Researcher: The target is a type II toxin-antitoxin system HicA family toxin.

Target sequence: MKIPRNIIGSQLATLLEVYGYKVTRQIGSHIRLTTQKNGDHHITIPLHKAIHIGTLNNILKAISDHLEIDKETLVDELFSAR

Starting antibody Fv: VH: QVQLVQSGAEVKKPGSSVKVSCKASGGTSSFNLISWVRQAPGQGLEWMGSIMFRRGTPNYAQKFQGRVTITADESTSTAYMELSSLRSEDTAVYYCARIWYGGHGHWGQGTLVTVSS VL: DIQMTQSPSSVSASVGDRVTITCRASQGIYDFLNWYQQKPGKAPKLLIYAADNLASGVPSRFSGSGSGTDFTLTISSLQPEDFATYYCQQLGSGSTFGQGTKVEIK

A model of the two together, with the target as the first chain:
């Protein structure tokens, strides 16, 4: 299971809409995404540039913890094709 | 090389339904979100909705909520769009498209659906 | 729904001309905007994603700019293969396309 090395914030935000994440704020070069699925949760992602792989991993971990799904399952749903 | 191949053209009567398929084939696929977009003759593009392949949860344009059903069959790498209660204004070319990170976009060849009595 | 207004609806131009097409969103969409080119009888082709990123395989004469509500697609020197219809698409909330801009031979 591989996560992308060149995804930018708007592309990730589009994918995360299916988990109820919507952009609610921009502060500088970052946007705040908010979901109400499984309770309120906020994440902050870079907007204009490719998301560093370590940062992307941390974001995915936070989402998977909030939604109570396995991180590898989340990554598979977002980025893998079979 | 990735391709999206859609089912063939259909002629339908008003009040009926149509189900268009979109199969991903060739190469490796690198994203799981499929969008459906239609274009009536001489008109612009109109987004209908999208689905994440693995999750199976669709997102619909408000205009089509209640008439459109978007599904995916992961085992066959095929997405489907079903539009019910067809009217003559639903005559259009229906496209599937994949959102791709890294600057690539892929569109199916389009499926003409003609609704006439 | 977010409305997308493209202008002009058509432009008549010659090979070598600079062509500018604009889109205006009814509310802020950050940089969540794509540009597409469509030729008759064919599916649209992605040109620009996230307002200003050139898609793979697209010639460098195409460029995008803008953020928030006002966006521009520019063709710096029009080529014969660029006569087509161009669409913007917002992805800030669901999705919406602009009405399209037809670029035709003068």
């Amino acid at each position: 299971m591989k996560i992308p090395r060149n995804i930018i914030g708007s592309q990730l935000a589009t994918l995360l809409e299916v988990y109820g994440y919507k952009v609610t704020r921009q502060i500088g070069s970052h946007i705040r995404l908010t979901t109400q699925k499984n309770g309120d949760h906020h994440i902050t992602i870079p907007l204009h540039k490719a998301i560093h792989i370590g940062t992307l991993n941390n974001i995915l971990k936070a989402i998977s913890d909030h939604l109570e799904i396995d991180k590898e399952t989340l990554v598979d749903e977002l980025f893998s094709a079979r | 090389q990735v391709q999206l191949v859609q089912s063939g053209a259909e002629v339908k009567k008003p009040g009926s339904s149509v189900k268009v398929s979109c199969k991903a084939s060739g190469g490796t696929s690198s994203f799981n979100l499929i969008s459906w977009v239609r274009q009536a003759p001489g008109q612009g593009l109109e987004w209908m909705g999208s689905i994440m392949f693995r999750r199976g949860t669709p997102n619909y344009a408000q205009k089509f909520q209640g008439r459109v059903t978007i599904t995916a069959d992961e085992s066959t790498s095929t997405a489907y769009m079903e539009l019910s209660s067809l009217r003559s204004e639903d005559t259009a070319v229906y496209y599937c498209a994949r959102i791709w990170y890294g600057g690539h976009g892929h569109w199916g060849q389009g499926t003409l659906v003609t609704v006439s009595s | 729904d977010i409305q997308m207004t493209q202008s002009p609806s058509s432009v008549s131009a010659s090979v070598g001309d600079r062509v500018t097409i604009t889109c205006r969103a009814s509310q802020g969409i950050y940089d969540f905007l794509n540009w597409y080119q469509q030729k008759p009888g064919k599916a649209p082709k992605l040109l620009i994603y996230a307002a200003d990123n050139l898609a793979s395989g697209v010639p460098s004469r195409f460029s995008g700019s803008g953020s928030g509500t006002d966006f521009t697609l520019t063709i710096s020197s029009l080529q014969p293969e660029d006569f087509a219809t161009y669409y913007c698409q917002q992805l800030g909330s669901g999705s919406t396309f602009g009405q399209g801009t037809k670029v035709e031979i003068k």

Modeller: All structures and binding effects here are predicted, not measured.

Researcher: Numbering runs sequentially along each chain, and residues not marked heavy or light are the target's. The first candidate changes heavy Ser30 to Asn, heavy Thr57 to Leu and light Ser93 to Arg. The originals graze Phe79, Val18 and Glu17, respectively. Does this make a weaker binder?

Modeller: Yes, it is predicted to be weaker. The new side chains make only glancing contacts, and heavy Met52 leaves Leu15, which may explain the loss.

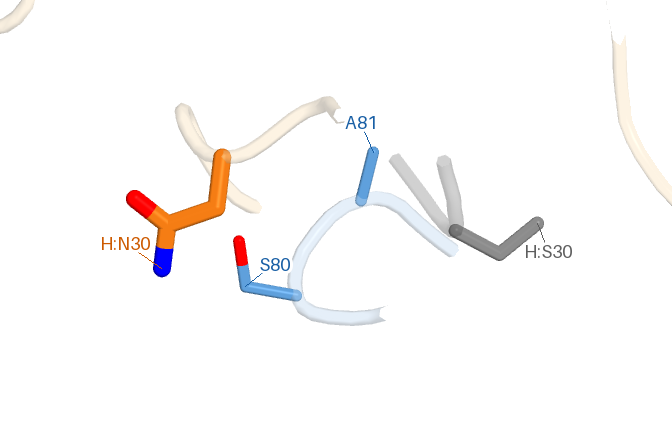
Heavy Ser30 to Asn near Ser80 and Ala81, with the old side chain overlaid in gray, the new one orange and target residues blue. In every panel, a dashed line is a polar contact in that particular model; the text counts only contacts that most of the models share.

Researcher: Heavy Pro58 has no stable contact, while heavy Gly102 and Gly103 brush Gln11. Do heavy Pro58 to Thr, heavy Gly102 to Ala and heavy Gly103 to Ser reduce affinity?

Modeller: No, predicted affinity seems steady, so the start remains the working design. None of the three gains a firm contact, and small packing changes elsewhere may cancel out.

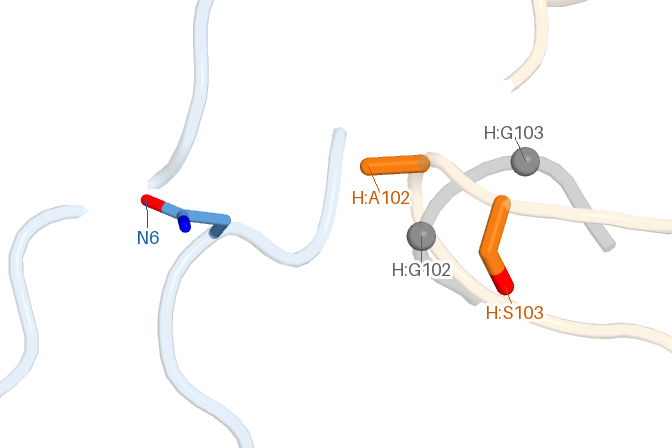
Heavy Gly102 to Ala and heavy Gly103 to Ser, near Asn6.

Researcher: Light Gly92, in CDR-L3, skims Glu17. True or false: with light Gly92 to Leu, the antibody binds less well.

Modeller: False; it is predicted to bind far better, and this becomes the working design. The leucine rests against Val23, and light Asp31 gains a hydrogen bond to Ser10. Leucine probably covers a hydrophobic patch that glycine cannot reach.

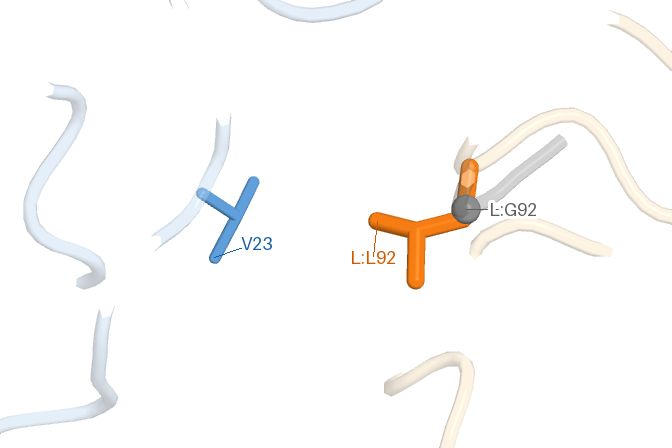
Light Gly92 to Leu, beside Val23.

Researcher: Heavy Trp100, in CDR-H3, only grazes Gln11. After heavy Trp100 to Gly, does the antibody attach better?

Modeller: Yes, it attaches better in the model, and the replacement is kept. Glycine also just grazes Gln11, but the heavy Gly102 backbone now hydrogen-bonds to that residue, and light Leu91 meets Thr14. Removing bulk may let the loops settle, although some contacts elsewhere are lost.

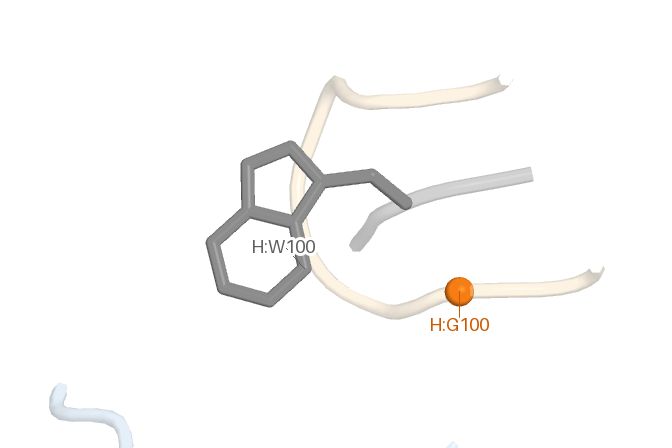
Heavy Trp100 to Gly, with no target residue close enough to draw.

Researcher: Heavy Tyr101 lies against Pro4, Ile7, Gln11 and Phe79, heavy Ser30 brushes Phe79 and Ser80, and heavy His104 has no lasting contact. Do heavy Ser30 to Asn, heavy Tyr101 to Glu and heavy His104 to Leu weaken binding?

Modeller: Yes, predicted binding is far weaker. The glutamate merely skims Gln11, and the other two make no firm contact. Putting a charge in place of a ring on a largely hydrophobic patch is the likeliest cause, though it is not isolated.

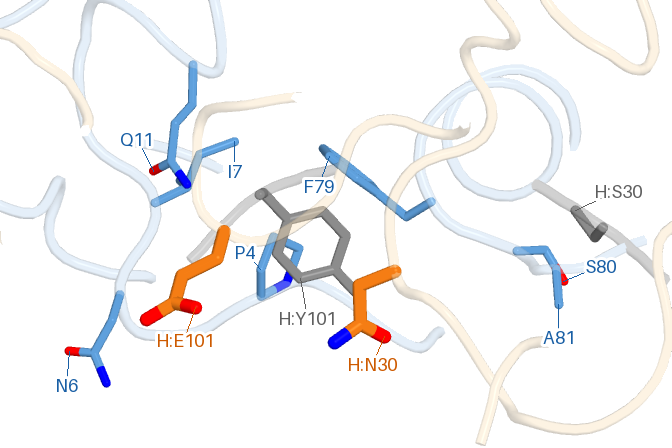
Heavy Tyr101 to Glu and heavy Ser30 to Asn, with Pro4, Ile7, Gln11, Phe79 and Ser80.

Researcher: Heavy Ser30 still brushes Phe79 and Ser80, heavy Thr57 skims Val18 and Lys37, and light Ser93 grazes Glu17. On this working design, do heavy Ser30 to Asn, heavy Thr57 to Leu and light Ser93 to Arg reduce affinity?

Modeller: Yes, computed affinity seems to decrease again. The leucine packs against Val18 and the arginine hydrogen-bonds to the Val23 backbone, so the contacts do not explain the loss.

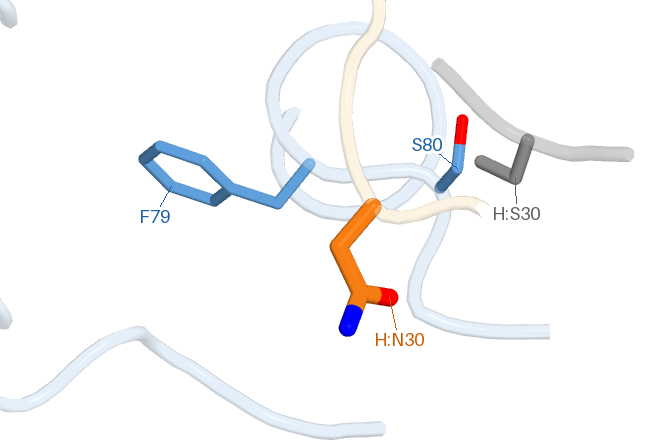
Heavy Ser30 to Asn, overlaid near Phe79 and Ser80.

Researcher: From those same contacts, take heavy Ser30 to Asn and heavy Thr57 to Leu with heavy Pro58 to Thr, where proline has no steady partner. True or false: this binds less well than the working design.

Modeller: False; it is predicted to bind better, and all three carry forward. Heavy Asn30 meets Ser80, heavy Leu57 covers Val18 and Tyr19, and heavy Thr58 grazes Val18. Heavy Leu33 and Met52 also gain packing, suggesting a tighter hydrophobic cluster, but no single replacement can take the credit.

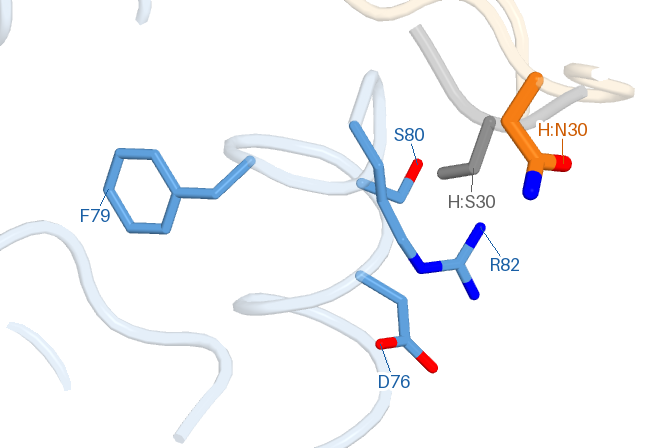
Heavy Ser30 to Asn, with Asp76, Phe79, Ser80 and Arg82.

Researcher: Light Ser93 just reaches Glu17. After light Ser93 to Pro, does the antibody attach better?

Modeller: No, it is predicted to attach far less well. Proline still grazes Glu17, but backbone hydrogen bonds from light Leu91 to Thr14 and heavy Gly102 to Gln11 vanish. Its rigid ring may distort CDR-L3.

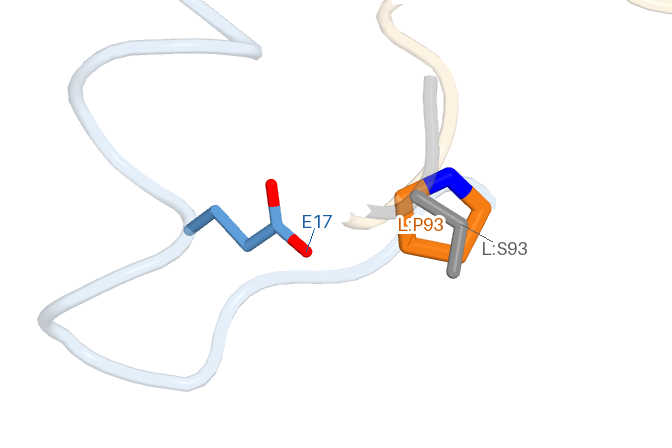
Light Ser93 to Pro, beside Glu17.

Researcher: The backbones of heavy Gly102, light Leu91 and light Gly94 hydrogen-bond to Gln11, Thr14 and Glu17, respectively. Do heavy Gly102 to Ala, light Leu91 to Gln and light Gly94 to Tyr make a weaker binder?

Modeller: Yes, weaker in the model. The tyrosine keeps the Glu17 bond and adds packing, but the other two bonds and the packing against Thr14 disappear, probably outweighing that gain.

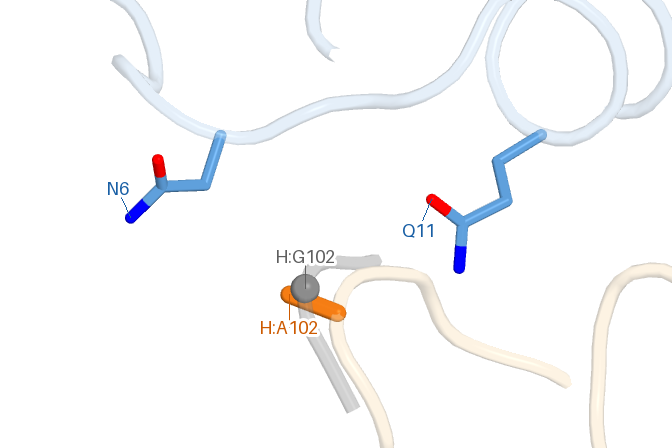
Heavy Gly102 to Ala, near Asn6 and Gln11.

Researcher: Heavy Asn59, in CDR-H2, brushes Glu17 and Val18. Does heavy Asn59 to Phe reduce affinity?

Modeller: Yes, predicted affinity seems to fall. The ring lies against Glu17, while heavy Leu33 loses Val18 and heavy Met52 loses Tyr19. Its bulk may disturb the neighbouring cluster.

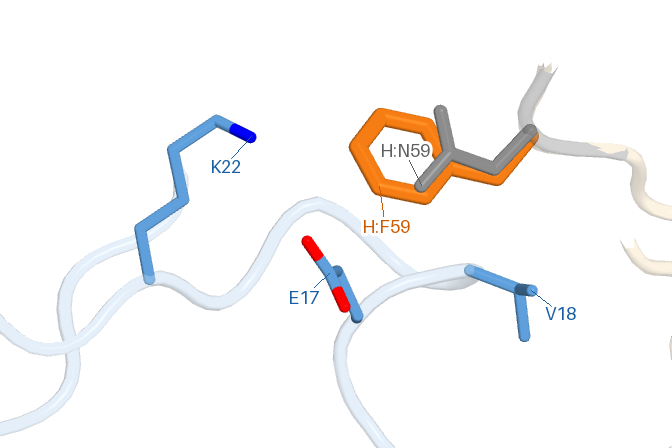
Heavy Asn59 to Phe, with Glu17, Val18 and Lys22.

Researcher: Light Asp31 hydrogen-bonds to Ser10 and His48, heavy Gly102 to Gln11, and light Leu91 to Thr14. True or false: with heavy Gly102 to Ser, light Asp31 to Ile and light Leu91 to Tyr, binding falls below the working design's.

Modeller: True, predicted binding is far poorer. Isoleucine packs against Leu47 and His48, tyrosine bonds to Ser10, and serine skims Asn6 and Gln11. Those contacts apparently cannot replace the original hydrogen bonds.

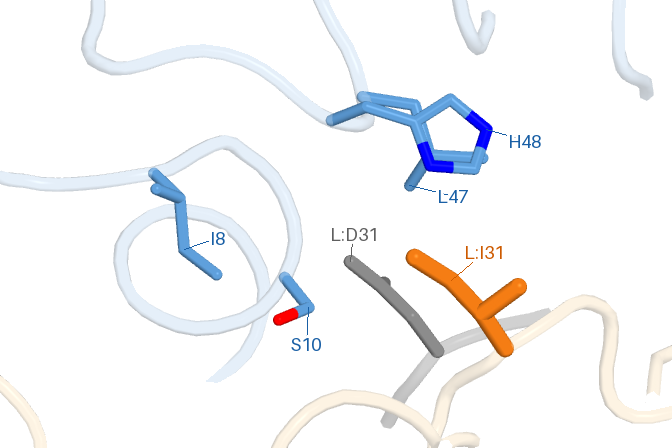
Light Asp31 to Ile, with Ile8, Ser10, Leu47 and His48.

Researcher: Heavy Asn30, in CDR-H1, rests on Ser80. Does heavy Asn30 to Gln improve attachment?

Modeller: No, modelled attachment is about as before, so asparagine stays. Glutamine brushes Leu78 through Ala81. Heavy Tyr101 loses Ile7 and Gln11, and heavy Gly102 its hydrogen bond, but heavy Phe31 moves onto that patch, perhaps compensating.

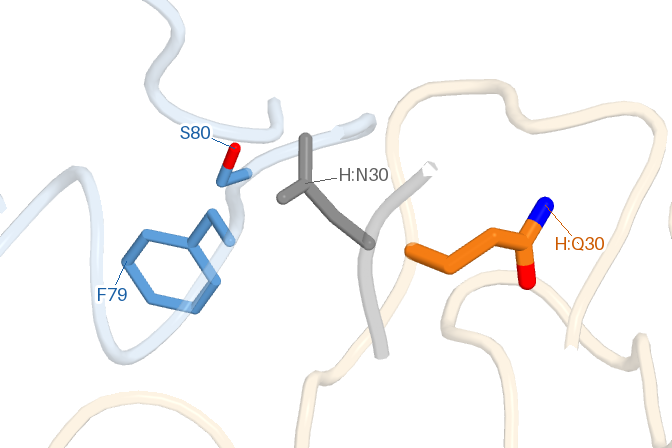
Heavy Asn30 to Gln, overlaid near Phe79 and Ser80.

Researcher: Heavy Arg98, in CDR-H3, grazes Ala81. Does heavy Arg98 to Phe make a weaker binder?

Modeller: No, predicted binding is essentially unchanged, and arginine stays. The ring packs against Ala81, perhaps too small a surface to matter.

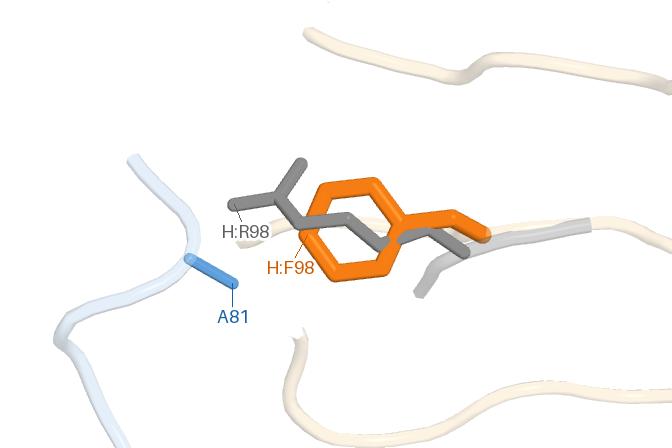
Heavy Arg98 to Phe, beside Ala81.

Researcher: Heavy Leu57 covers Val18 and Tyr19. Does heavy Leu57 to Ile reduce affinity?

Modeller: Yes, computed affinity seems to drop sharply. Isoleucine keeps Val18 but loses Tyr19, and heavy Leu33, Met52 and Arg55 each lose packing. Both side chains are hydrophobic, so branching nearer the backbone probably spoils the fit.

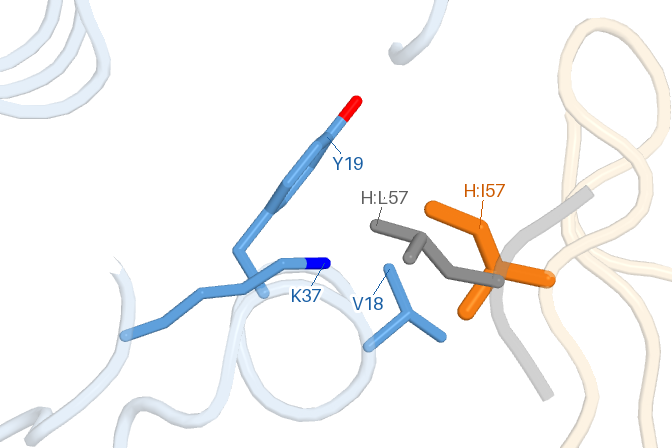
Heavy Leu57 to Ile, with Val18, Tyr19 and Lys37.

Researcher: Light Leu92 sits against Val23. True or false: with light Leu92 to Asn, the antibody no longer binds as well.

Modeller: True, it is expected to bind less well. Asparagine only skims Glu17 and Val23. Like glycine earlier, it seems to lack the nonpolar surface that suits this spot.

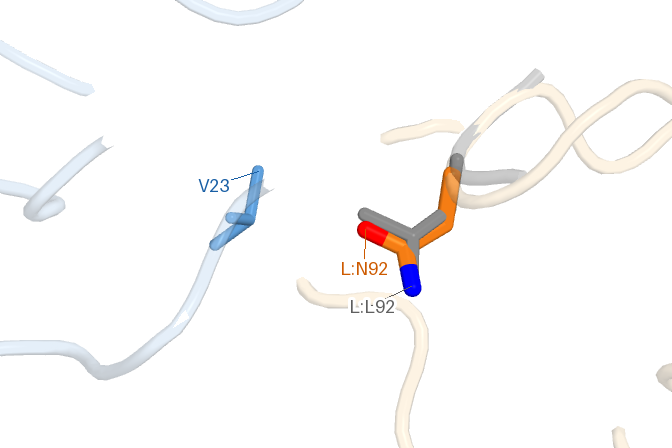
Light Leu92 to Asn, beside Val23.

Researcher: Light Tyr49, in the framework, lies against Ile8 and Gln11. After light Tyr49 to Arg, is attachment better?

Modeller: No, predicted attachment is much worse. Arginine keeps Gln11 but loses Ile8, and the backbone bonds to Gln11 and Thr14 go. A flat ring probably covers Ile8 better than a flexible, charged chain.

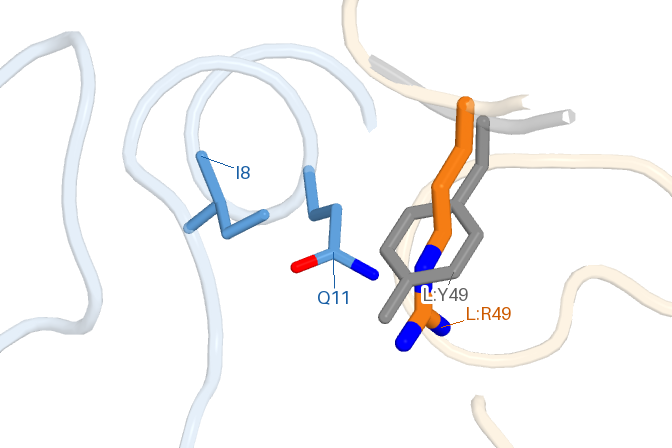
Light Tyr49 to Arg, with Ile8 and Gln11.

Researcher: Heavy Ile99 brushes Thr14 and Leu15, heavy Gly100 grazes Gln11, and light Ser93 skims Glu17. Do heavy Ile99 to Ser, heavy Gly100 to Tyr and light Ser93 to Tyr weaken binding?

Modeller: Yes, modelled binding is weaker. Light Tyr93 bonds to the Val23 backbone, but heavy Ser99 has no stable contact, heavy Tyr100 gains nothing, and heavy Tyr101 leaves Gln11 and Phe79. Renewed bulk at heavy position 100 may contribute, echoing the tryptophan.

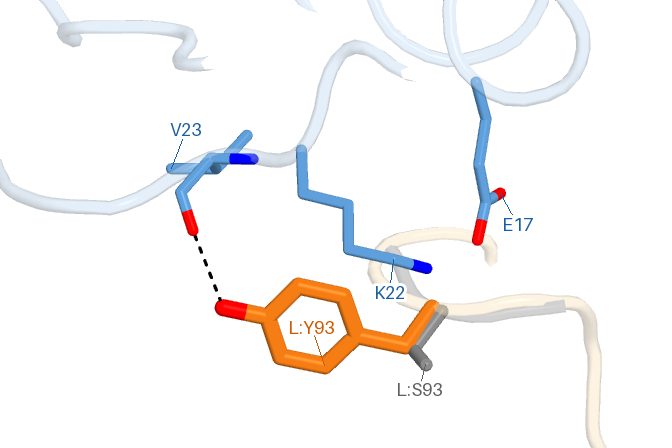
Light Ser93 to Tyr, with Glu17, Lys22 and Val23.

Researcher: The light Gly94 backbone hydrogen-bonds to Glu17. Does light Gly94 to Glu reduce affinity?

Modeller: Yes, predicted affinity seems to decrease. That bond gives way to a glancing contact, and light Leu91 loses Thr14. Repulsion between the two glutamates is a plausible cause.

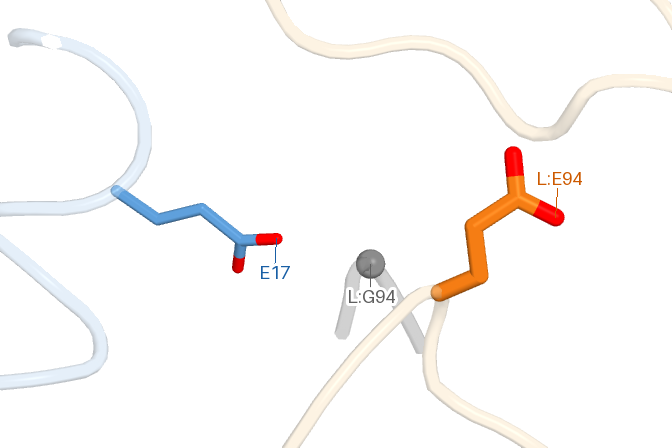
Light Gly94 to Glu, beside Glu17.

Researcher: Which candidate is best overall?

Modeller: The one combining light Gly92 to Leu, heavy Trp100 to Gly, heavy Ser30 to Asn, heavy Thr57 to Leu and heavy Pro58 to Thr. It is predicted to bind far better than the start, with a confidently modelled interface.

Final sequence: VH: QVQLVQSGAEVKKPGSSVKVSCKASGGTSNFNLISWVRQAPGQGLEWMGSIMFRRGLTNYAQKFQGRVTITADESTSTAYMELSSLRSEDTAVYYCARIGYGGHGHWGQGTLVTVSS VL: DIQMTQSPSSVSASVGDRVTITCRASQGIYDFLNWYQQKPGKAPKLLIYAADNLASGVPSRFSGSGSGTDFTLTISSLQPEDFATYYCQQLLSGSTFGQGTKVEIK

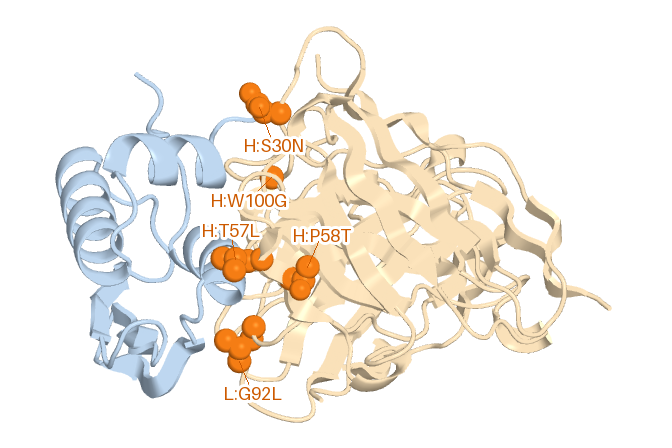
The final complex, with the target pale blue, the binder pale orange and changed side chains as orange spheres.

Researcher: What does this target want from a binder?

Modeller: The predictions favor well-fitted hydrophobic side chains: leucine at light 92 against Val23, and leucine at heavy 57, joining heavy Leu33 and Met52 over Leu15, Val18 and Tyr19. They favor aromatic rings at heavy 101, over Pro4, Ile7 and Phe79, and at light 49, over Ile8, while light Tyr30 and Phe32 cover Val23 and Ile31.

Polar contacts complete the modelled interface. Light Asp31 bonds to Ser10 and His48, heavy Arg55 pairs with Glu77, and loop backbones reach Gln11, Thr14 and Glu17, apparently helped by glycine at heavy 100.

The predictions argue against large rings at heavy 59 or 100, isoleucine at heavy 57, arginine at light 49, asparagine at light 92, proline at light 93 and glutamate at light 94. Replacing heavy Tyr101, light Asp31 or light Leu91 also looks risky, though that evidence comes only from combined replacements.